The most distinctive feature of this site is a tyrosine that sits exposed on a loop of the target, its aromatic ring open to whatever a binder brings. A hydrophobic patch lies beside it, built from leucines and a phenylalanine on neighboring helices, and at the far edge an arginine offers positive charge. The target is a dihydrofolate reductase from Bacteroidota, an enzyme that makes the reduced folate cells need to build DNA precursors. The binder is a nanobody, a small antibody domain that reaches its target mainly through three loops, CDR1, CDR2 and CDR3. The structures described here are predictions, and so are the outcomes: a computer model judged each modelled interface, and nothing was measured in a laboratory.

Target sequence: MISLIAAVAENNVIGKNNKLPWYLPEDLKYFKRITDGHHVIMGRGTYESLGNALSGRTNIIITRQKDYDAPQCIIVGDLKSAFTYAEEHDEAEVFVLGGGDVFSQALSWADKIYITRIFHSFPGDTFFPEFSSAEWILISEERHDADTRNKYSFAFQVYEYIKR
Starting nanobody sequence: QVQLVESGGGLAKPGGSLRLSCVATGTIPNIVVMGWYRQAPGKDRELVAEITSDGGTNYADSVKGRFTISRDDAKNAVYLQMSDLKSEDTAVYYCNIKTLLSWLDGDDKSNYWGQGTRVTVSS

The predicted pose of the binder on its target:
């Protein structure tokens, strides 16, 4: 199973200058809870914005640089190689973390999309790819009000691809 | 590789002021929280103030109205303006940053700390 996971603003922004425009600690805890113990796939830019490998997960970095220095990570040249690696290592659900180009490529392969929908618009330069309601069904939604630590209201949404 | 460089500590009299500075240098990861902690002799390290990437602030009750935290994202810097200093403010002050990685790992202990700058308030 191939899943995308992202936090997405009301105006579809996912980032600005390789940073999140928001601070939502409840979403960060959710991300860990969903991805812990799994293979995770990211582009080089996303890895560099993190600064190191995510603990408790198998980190797969997509880059064309064969000698790329990413300790404790699996380096692959393309998205298809990343999926093949996860499958060969008995991964039940692999998560694509971004960035925007990797999301756009991965969408045609994906079975599920985990979206944290932030009910606020932000200026940004990176966006989540468009996906059709004719092909994707919202199967779960959990709403959360803003509070003292989470400045914006949001919802945890899960979309499932309509099988053919 | 992030390095935190602290400055502005020293000796002050009660009622005086100091401004602490901390600059992050090196390959700067995605910083989500910047802050100041302090540790007095024989006590645990405690939060003084923090500022989030979206501008939210949080202060310890003991410093509210006397201390102000600010950040300069162009310089990757965090500042603590300390006013109306009291003897109970005597401590080593530590700059702290929390990166996106430390939150996604759920391990608060893997964030970055400065070496500390001493503040002494005595008559």
């Amino acid at each position: 199973m191939i899943s995308l996971i992202a936090a997405v603003a009301e105006n579809n922004v996912i980032g600005k200058n390789n940073k999140l425009p928001w601070y939502l600690p409840e979403d960060l805890k959710y991300f860990k809870r969903i991805t812990d113990g799994h293979h995770v796939i990211m582009g080089r830019g996303t890895y560099e914005s993190l600064g190191n490998a995510l603990s408790g997960r198998t980190n797969i970095i997509i880059t064309r640089q064969k000698d790329y220095d990413a300790p404790q990570c699996i380096i692959v040249g393309d998205l298809k190689s990343a999926f093949t690696y996860a499958e060969e290592h008995d991964e039940a659900e692999v998560f694509v973390l971004g960035g925007g180009d990797v999301f756009s490529q991965a969408l045609s392969w994906a079975d599920k999309i985990y979206i944290t929908r932030i009910f606020h618009s932000f200026p940004g330069d990176t966006f989540f790819p468009e996906f059709s309601s004719a092909e994707w069904i919202l199967i779960s939604e959990e709403r959360h009000d803003a509070d003292t630590r989470n400045k914006y209201s949001f919802a945890f949404q899960v979309y499932e691809y309509i099988k053919r | 590789q992030v390095q935190l460089v602290e400055s502005g500590g020293g000796l002050a009299k009660p009622g005086g002021s100091l401004r602490l500075s901390c600059v992050a240098t090196g390959t700067i990861p995605n910083i989500v929280v910047m802050g100041w902690y302090r540790q007095a002799p024989g006590k645990d390290r405690e939060l003084v103030a923090e500022i989030t990437s979206d501008g939210g602030t949080n202060y310890a009750d003991s410093v509210k109205g006397r201390f102000t935290i600010s950040r300069d994202d162009a310089k990757n810097a965090v500042y603590l303006q300390m006013s109306d200093l009291k003897s109970e403010d005597t401590a080593v002050y530590y700059c702290n940053i929390k990166t996106l990685l430390s939150w996604l790992d759920g391990d608060d202990k893997s964030n970055y700390w400065g070496q500390g700058t001493r503040v002494t308030v005595s008559s």

Residues are counted straight along each chain, so the nanobody numbers do not follow an antibody numbering scheme.

The exposed tyrosine is the target's Tyr23. In the starting model it was touched by the nanobody's Val32 and Val33 from CDR1, by Thr52 and Asp54 from CDR2, and by Trp103 from CDR3. CDR3 did most of the remaining work. Its Leu100, Leu101 and Leu104 lay against the hydrophobic patch, which includes the target's Leu28, Phe31, Leu50 and Leu54. Beside them, the nanobody's Asp105 paired its negative charge with the target's Arg57 and hydrogen-bonded to Ser55. In CDR1, Asn30 lay against the target's Lys19 and Ser49. Each round below altered the working design, meaning the best one so far, and a change was kept only if the result ranked better.

The first round changed serine 110 to tyrosine, late in CDR3. The serine had no lasting contact with the target. The new version ranked about level with the starting design, so the serine stayed. In the model the tyrosine did find a partner, packing against the target's Asn52 and hydrogen-bonding to it. A new contact at the rim, it seems, need not add anything the calculation values.

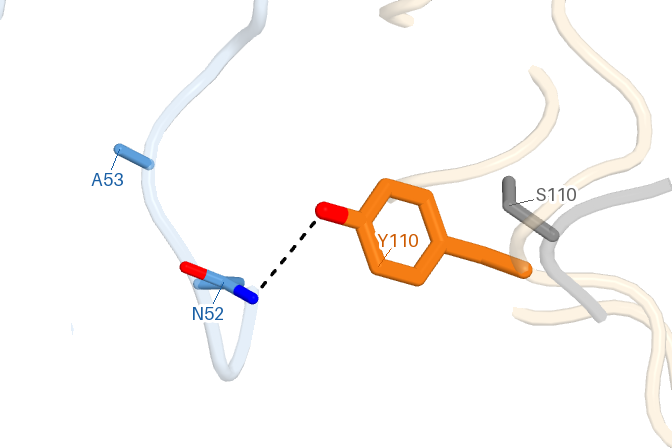
Serine 110 to tyrosine, with the old side chain in gray, the new one in orange, and the target's Asn52 and Ala53 in blue. Each close-up shows one of several predicted models, with close polar atoms joined by dashes; the discussion ignores those that don't recur across predictions.

The next round turned to the charged end of CDR3 and changed aspartate 105 to tyrosine. The aspartate's side chain formed a salt bridge with the target's Arg57 and hydrogen bonds to Ser55, while its backbone hydrogen-bonded to Lys32. The change was disfavored by the calculation, and aspartate was retained. Tyrosine packed on the target's Leu54 and Ser55 and hydrogen-bonded to the backbone of Ala53, but the salt bridge was gone. The likely reason is that a neutral ring cannot replace a negative charge facing an arginine.

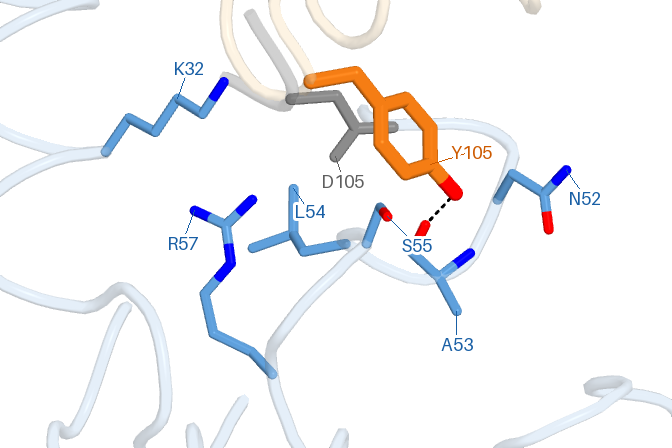
Aspartate 105 to tyrosine, drawn with the target's Lys32, Asn52, Ala53, Leu54, Ser55 and Arg57.

Two changes then came together: aspartate 54 to asparagine in CDR2, and aspartate 105 to glutamate in CDR3. Asp54 hydrogen-bonded through its side chain to the backbone of the target's Tyr23, and Asp105 held the contacts with Lys32, Ser55 and Arg57 just described. The pair ranked far worse than the working design, which was still the starting one. The model could not place the nanobody reliably, so there are no new contacts to read. Glutamate keeps the negative charge but is longer, and asparagine keeps a similar size but loses the charge. Either could have done the damage, and this round cannot say which.

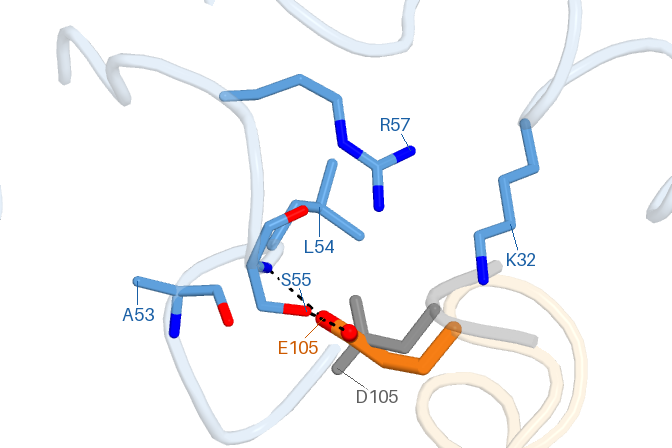
Aspartate 105 to glutamate, drawn with the target's Lys32, Ala53, Leu54, Ser55 and Arg57.

Attention moved to CDR1, where proline 29 was changed to isoleucine. The proline sat near the target's Ser49 and Leu50 without making much of either. With isoleucine the design ranked better, and the change was carried forward. Isoleucine packed against Ser49, and the neighboring Asn30 now used its side chain to hydrogen-bond to the Ser49 backbone, in place of an earlier backbone-to-backbone bond. Leu104 lost its contact with the target's Leu28. The gain may reflect the larger side chain filling space that proline left open.

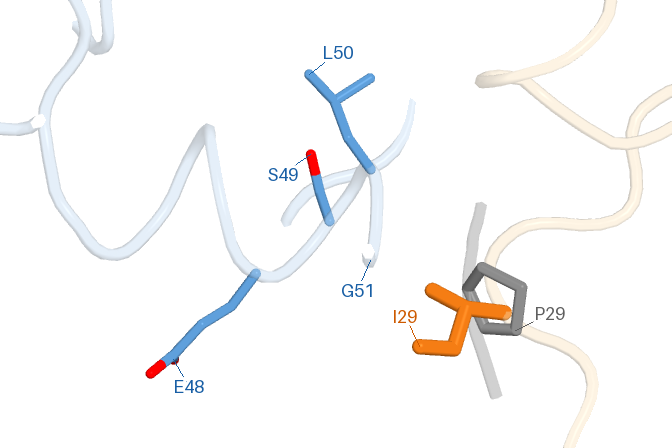
Proline 29 to isoleucine, drawn with the target's Glu48, Ser49, Leu50 and Gly51.

The neighboring residue came next: asparagine 30 to aspartate. In the working design, the asparagine side chain hydrogen-bonded to the backbones of the target's Asn18 and Ser49. The modelled interaction got weaker, and asparagine stayed. Aspartate was left only loosely near Lys19, Leu20 and Ser49, with those hydrogen bonds gone. Two contacts appeared in CDR3, Leu100 with Leu28 and Trp103 with Tyr23, but they did not make up the difference. The two side chains are nearly the same size, so the swap of a neutral amide for a negative charge is the probable cause.

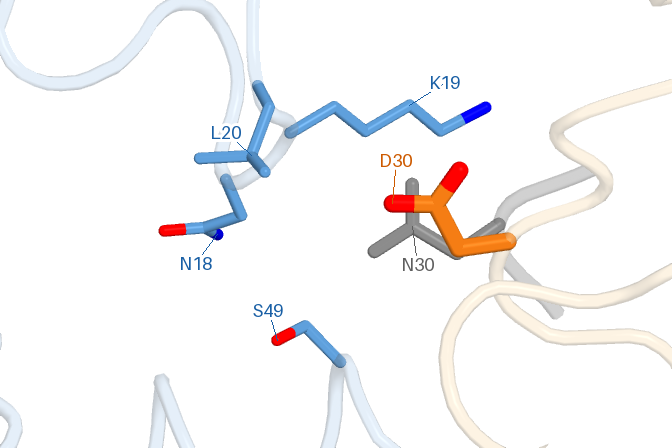
Asparagine 30 to aspartate, drawn with the target's Asn18, Lys19, Leu20 and Ser49.

A second paired round changed isoleucine 29 to phenylalanine and leucine 104 to phenylalanine. Ile29 packed on the target's Ser49. Leu104 sat among Phe31, Leu50 and Leu54, and its backbone hydrogen-bonded to Arg57. The combination ranked worse, so both changes were dropped. Phe29 moved its contact from Ser49 to Gly51, while Phe104 kept all its old contacts and added Leu28. Nothing in that list explains the loss. Extra bulk at one position or both may have fitted poorly, but the round does not separate them.

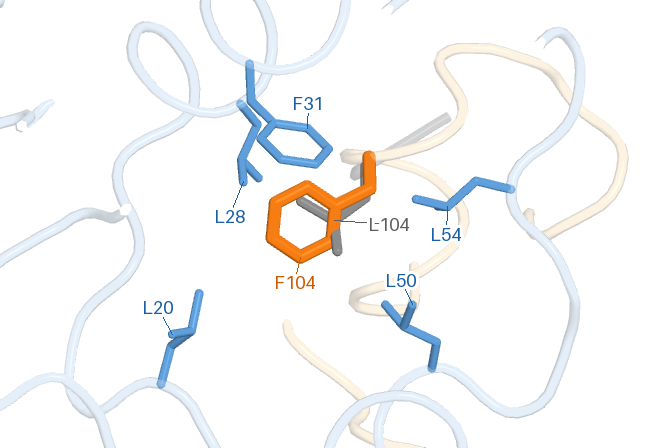
Leucine 104 to phenylalanine, drawn with the target's Leu20, Leu28, Phe31, Leu50 and Leu54.

Position 29 was changed again, this time from isoleucine to arginine, together with lysine 98 to glycine at the start of CDR3. Ile29 still packed on the target's Ser49, and Lys98 had no lasting contact with the target. The pair was favored by the calculation, and both changes joined the working design. The arginine side chain hydrogen-bonded to the backbone of the target's Glu48 and packed on Gly51. Gly98 touched nothing on the target, and Asn58 in CDR2 gained a contact with Thr148. Arginine's long polar side chain probably helped by reaching that backbone, though the contribution of glycine 98 was never tested alone.

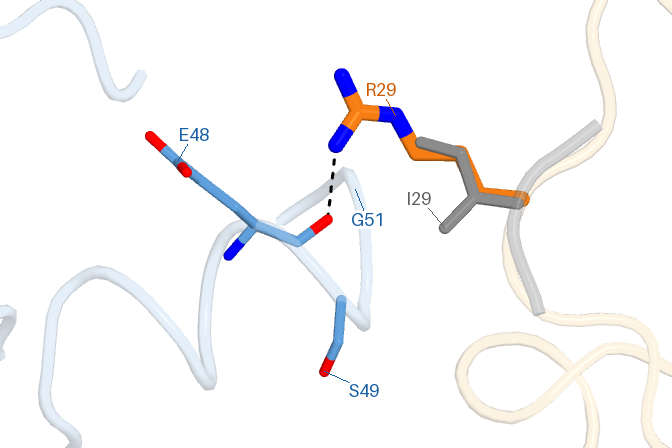
Isoleucine 29 to arginine, drawn with the target's Glu48, Ser49 and Gly51.

The following round changed arginine 29 to aspartate and aspartate 105 to tyrosine. At stake were the hydrogen bond from Arg29 to the Glu48 backbone, its packing on Gly51, and the contacts of Asp105 with Lys32, Ser55 and Arg57. The double change ranked far worse and was not kept. The model gave no dependable placement for either new residue. Both swaps alter charge, one near the target's Glu48 and the other facing its Arg57, but this result alone cannot divide the blame.

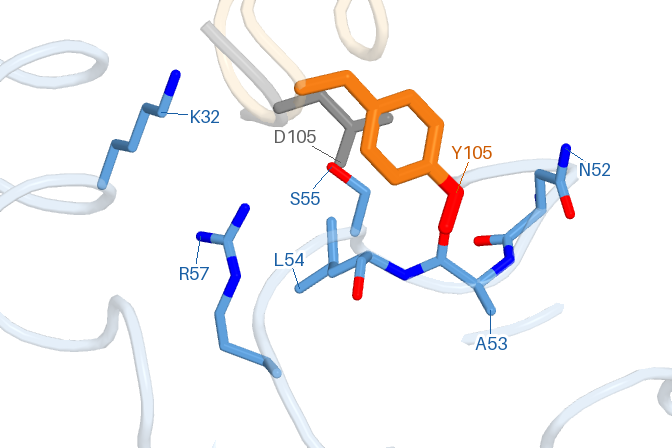
Aspartate 105 to tyrosine, made alongside arginine 29 to aspartate, drawn with the target's Lys32, Asn52, Ala53, Leu54, Ser55 and Arg57.

Aspartate 105 to tyrosine was then tried by itself, with Arg29 left in place. The aspartate had the same role as before: salt bridge to Arg57, hydrogen bonds to Ser55, and a backbone hydrogen bond to Lys32. Alone, the change was still predicted to bind far worse, and the model again lost a reliable placement. So the tyrosine is enough to cause a large drop in this version of the design, most likely through the lost negative charge. What aspartate at 29 added to the previous round remains unknown.

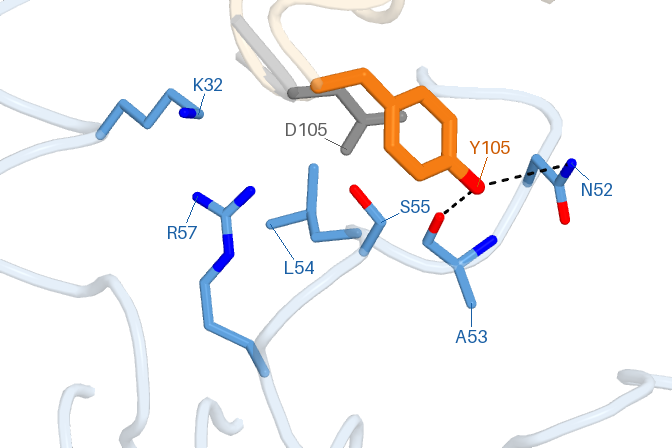
Aspartate 105 to tyrosine as a lone change, drawn with the target's Lys32, Asn52, Ala53, Leu54, Ser55 and Arg57.

In the middle of CDR3, leucine 101 was changed to proline. The leucine packed on the target's Leu50, Asn52 and Leu54. The proline version ranked far worse, and leucine remained. No trustworthy arrangement of the interface came out of the model, so the new contacts cannot be described. Proline is smaller than leucine and stiffens the backbone, and either property could plausibly upset a loop that relies on this contact.

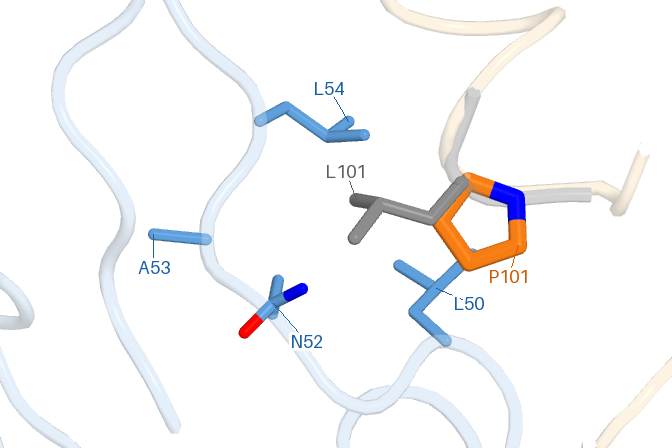
Leucine 101 to proline, drawn with the target's Leu50, Asn52, Ala53 and Leu54.

Proline was also tried in CDR1, with valine 33 to proline. The valine packed on the target's Tyr23. This too was strongly disfavored by the calculation, and valine was kept. Proline still packed on Tyr23, so the direct contact survived. What disappeared lay elsewhere: Asn58 no longer touched Thr148, and the salt bridge between the nanobody's Asp108 and the target's Arg149 was lost. A stiffer backbone at 33 may have shifted the surrounding loops.

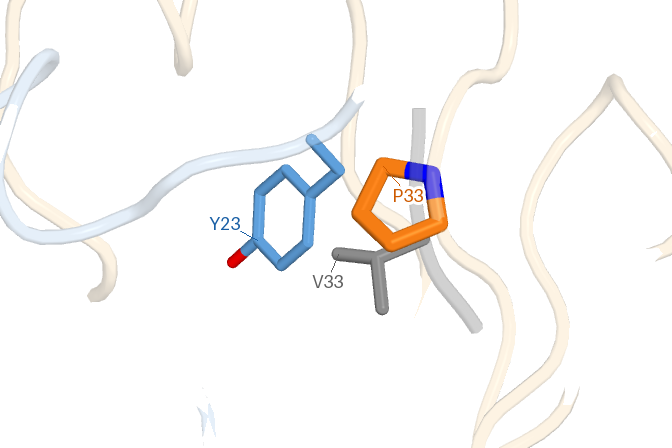
Valine 33 to proline, drawn with the target's Tyr23.

Leucine 100 to phenylalanine followed, back in CDR3. The leucine packed on the target's Leu50. With phenylalanine the design ranked much worse, and the change was discarded. Yet the ring packed on both Leu20 and Leu50, and Asp105 picked up a contact with Leu54, while Arg29 lost its contact with Gly51. The contacts do not account for so large a drop. One possibility is that the bulkier ring fits the space badly.

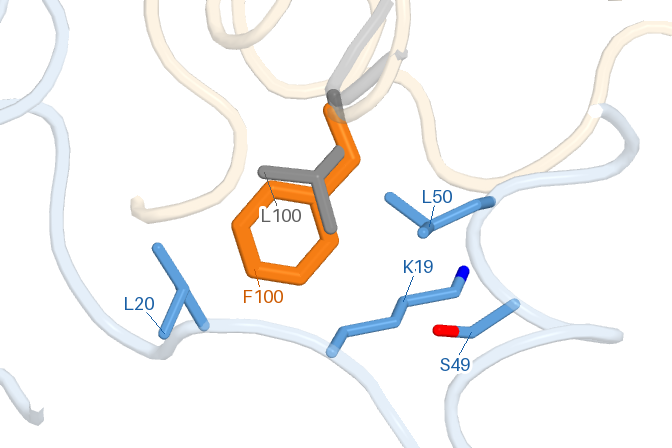
Leucine 100 to phenylalanine, drawn with the target's Lys19, Leu20, Ser49 and Leu50.

Next, tryptophan 103 was changed to glutamine. The tryptophan spread over the target's Tyr23, Pro25 and Leu28, giving CDR3 a large aromatic contact beside the exposed tyrosine. The modelled interaction became much stronger, and glutamine entered the working design. It hydrogen-bonded to Tyr23 and still packed on Leu28, though contact with Pro25 was gone. Asp54 regained its side-chain hydrogen bond to the Tyr23 backbone. A smaller, polar side chain may suit this spot better than a broad ring, although the contacts alone do not explain the size of the gain.

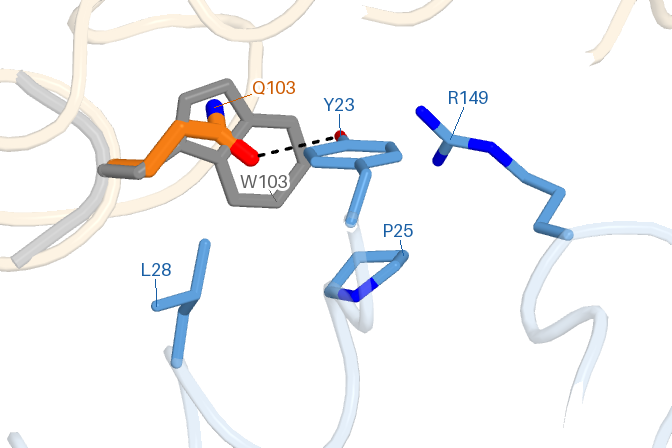
Tryptophan 103 to glutamine, drawn with the target's Tyr23, Pro25, Leu28 and Arg149.

That position was revisited with glutamine 103 to leucine, paired with arginine 29 to proline. Gln103 held the hydrogen bond to Tyr23 and the contact with Leu28, and Arg29 hydrogen-bonded to the Glu48 backbone. The pair ranked worse, so glutamine and arginine both stayed. Leu103 kept Leu28 but not the bond to Tyr23, and Pro29 sat only loosely near Leu50. Asp54 also lost its bond to the Tyr23 backbone, while new contacts formed with Asn18, Arg149 and Lys151. Both replacements gave up polar side chains, which may be the common thread, but their effects cannot be separated.

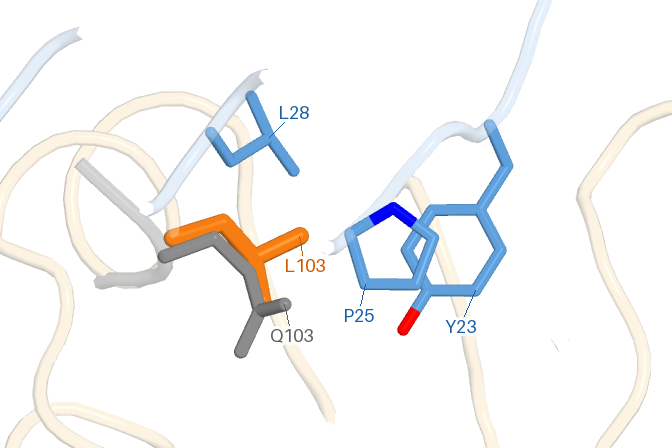
Glutamine 103 to leucine, drawn with the target's Tyr23, Pro25 and Leu28.

Aspartate 105 was then changed to phenylalanine. The aspartate still made its salt bridge to Arg57, its hydrogen bonds to Ser55 and its backbone bond to Lys32. Phenylalanine was predicted to bind far worse, and aspartate was kept. The backbone bond to Lys32 survived, and the ring packed on Leu54 and Ser55, but the side chain's polar contacts had vanished. A ring with neither charge nor a polar group probably has no good answer to Arg57.

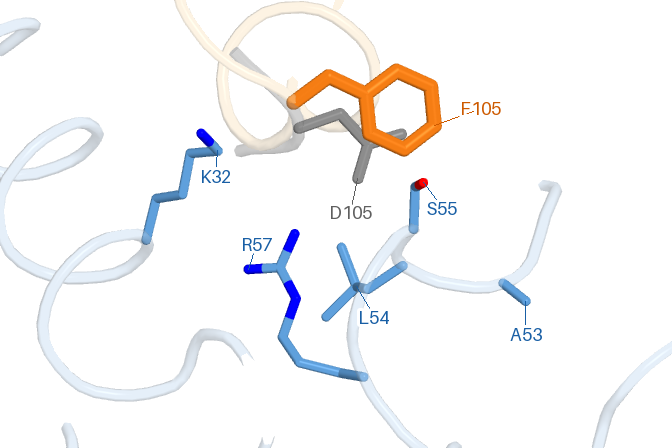
Aspartate 105 to phenylalanine, drawn with the target's Lys32, Ala53, Leu54, Ser55 and Arg57.

Tyrosine was tried once more at 105, now with glutamine at 103. The aspartate it replaced had the same contacts as in the previous round. The new version ranked worse, and aspartate stayed. Tyrosine kept the backbone bond to Lys32 and packed on Ser55, without the salt bridge or the side-chain hydrogen bonds. Its hydroxyl did not restore them, which again points to the missing charge.

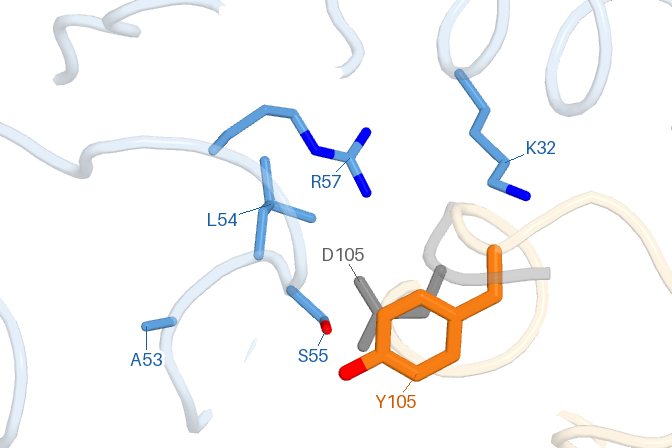
Aspartate 105 to tyrosine in the glutamine 103 background, drawn with the target's Lys32, Ala53, Leu54, Ser55 and Arg57.

Beside it, glycine 106 was changed to methionine. The glycine came near the target's Lys32 without settling against it. Methionine ranked worse, and glycine was retained. The longer side chain was also only loosely near Lys32, so the contacts offer no explanation. Glycine's flexibility may matter to the loop here, but that is a guess.

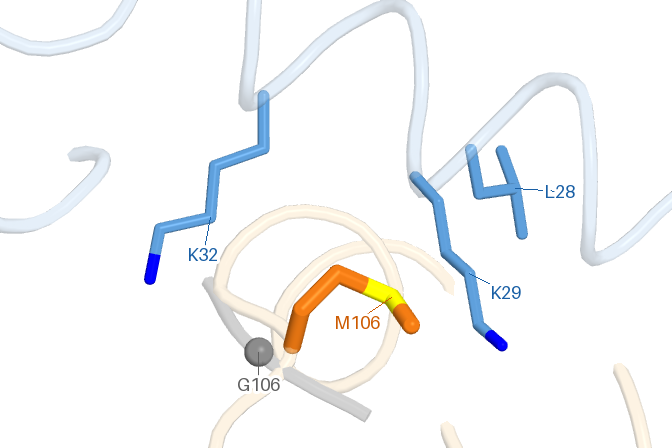
Glycine 106 to methionine, drawn with the target's Leu28, Lys29 and Lys32.

The best design overall was therefore the one carrying arginine 29, glycine 98 and glutamine 103, and it ranked far better than the starting nanobody. Whether it binds in reality is unknown.

Best design sequence: QVQLVESGGGLAKPGGSLRLSCVATGTIRNIVVMGWYRQAPGKDRELVAEITSDGGTNYADSVKGRFTISRDDAKNAVYLQMSDLKSEDTAVYYCNIGTLLSQLDGDDKSNYWGQGTRVTVSS

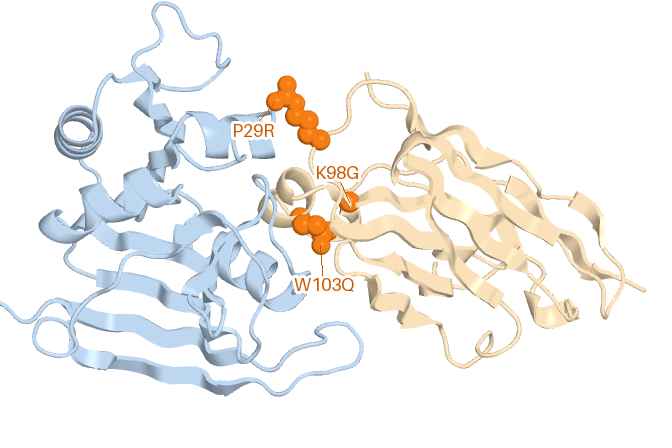
The whole complex of the best design, with the target in pale blue, the nanobody in pale orange, and the side chains that differ from the start as orange spheres.

Taken together, the predictions favor a binder that answers this site's charge and its grease separately. At 105 they favor aspartate, whose negative charge meets the target's Arg57 while its side chain bonds to Ser55; tyrosine and phenylalanine there both ranked worse, and glutamate was tested only alongside another change. At 100 and 101 they favor leucine against the patch around Leu50 and Leu54, and disfavor phenylalanine at 100 and proline at 101. Leucine at 104 also serves that patch, though its replacement was never judged alone. Next to Tyr23, they favor a glutamine at 103 that can hydrogen-bond and still touch Leu28, over a broad tryptophan; leucine there lost out only as part of a pair. In CDR1, they favor asparagine over aspartate at 30, and a side chain at 29 that reaches the target, with isoleucine better than proline and arginine promising but tested only in company. They also advise against proline at 33 and methionine at 106. The broader lesson is to keep the charge at Arg57, keep the leucines on the patch, and not assume that a larger side chain or an added contact will improve the fit.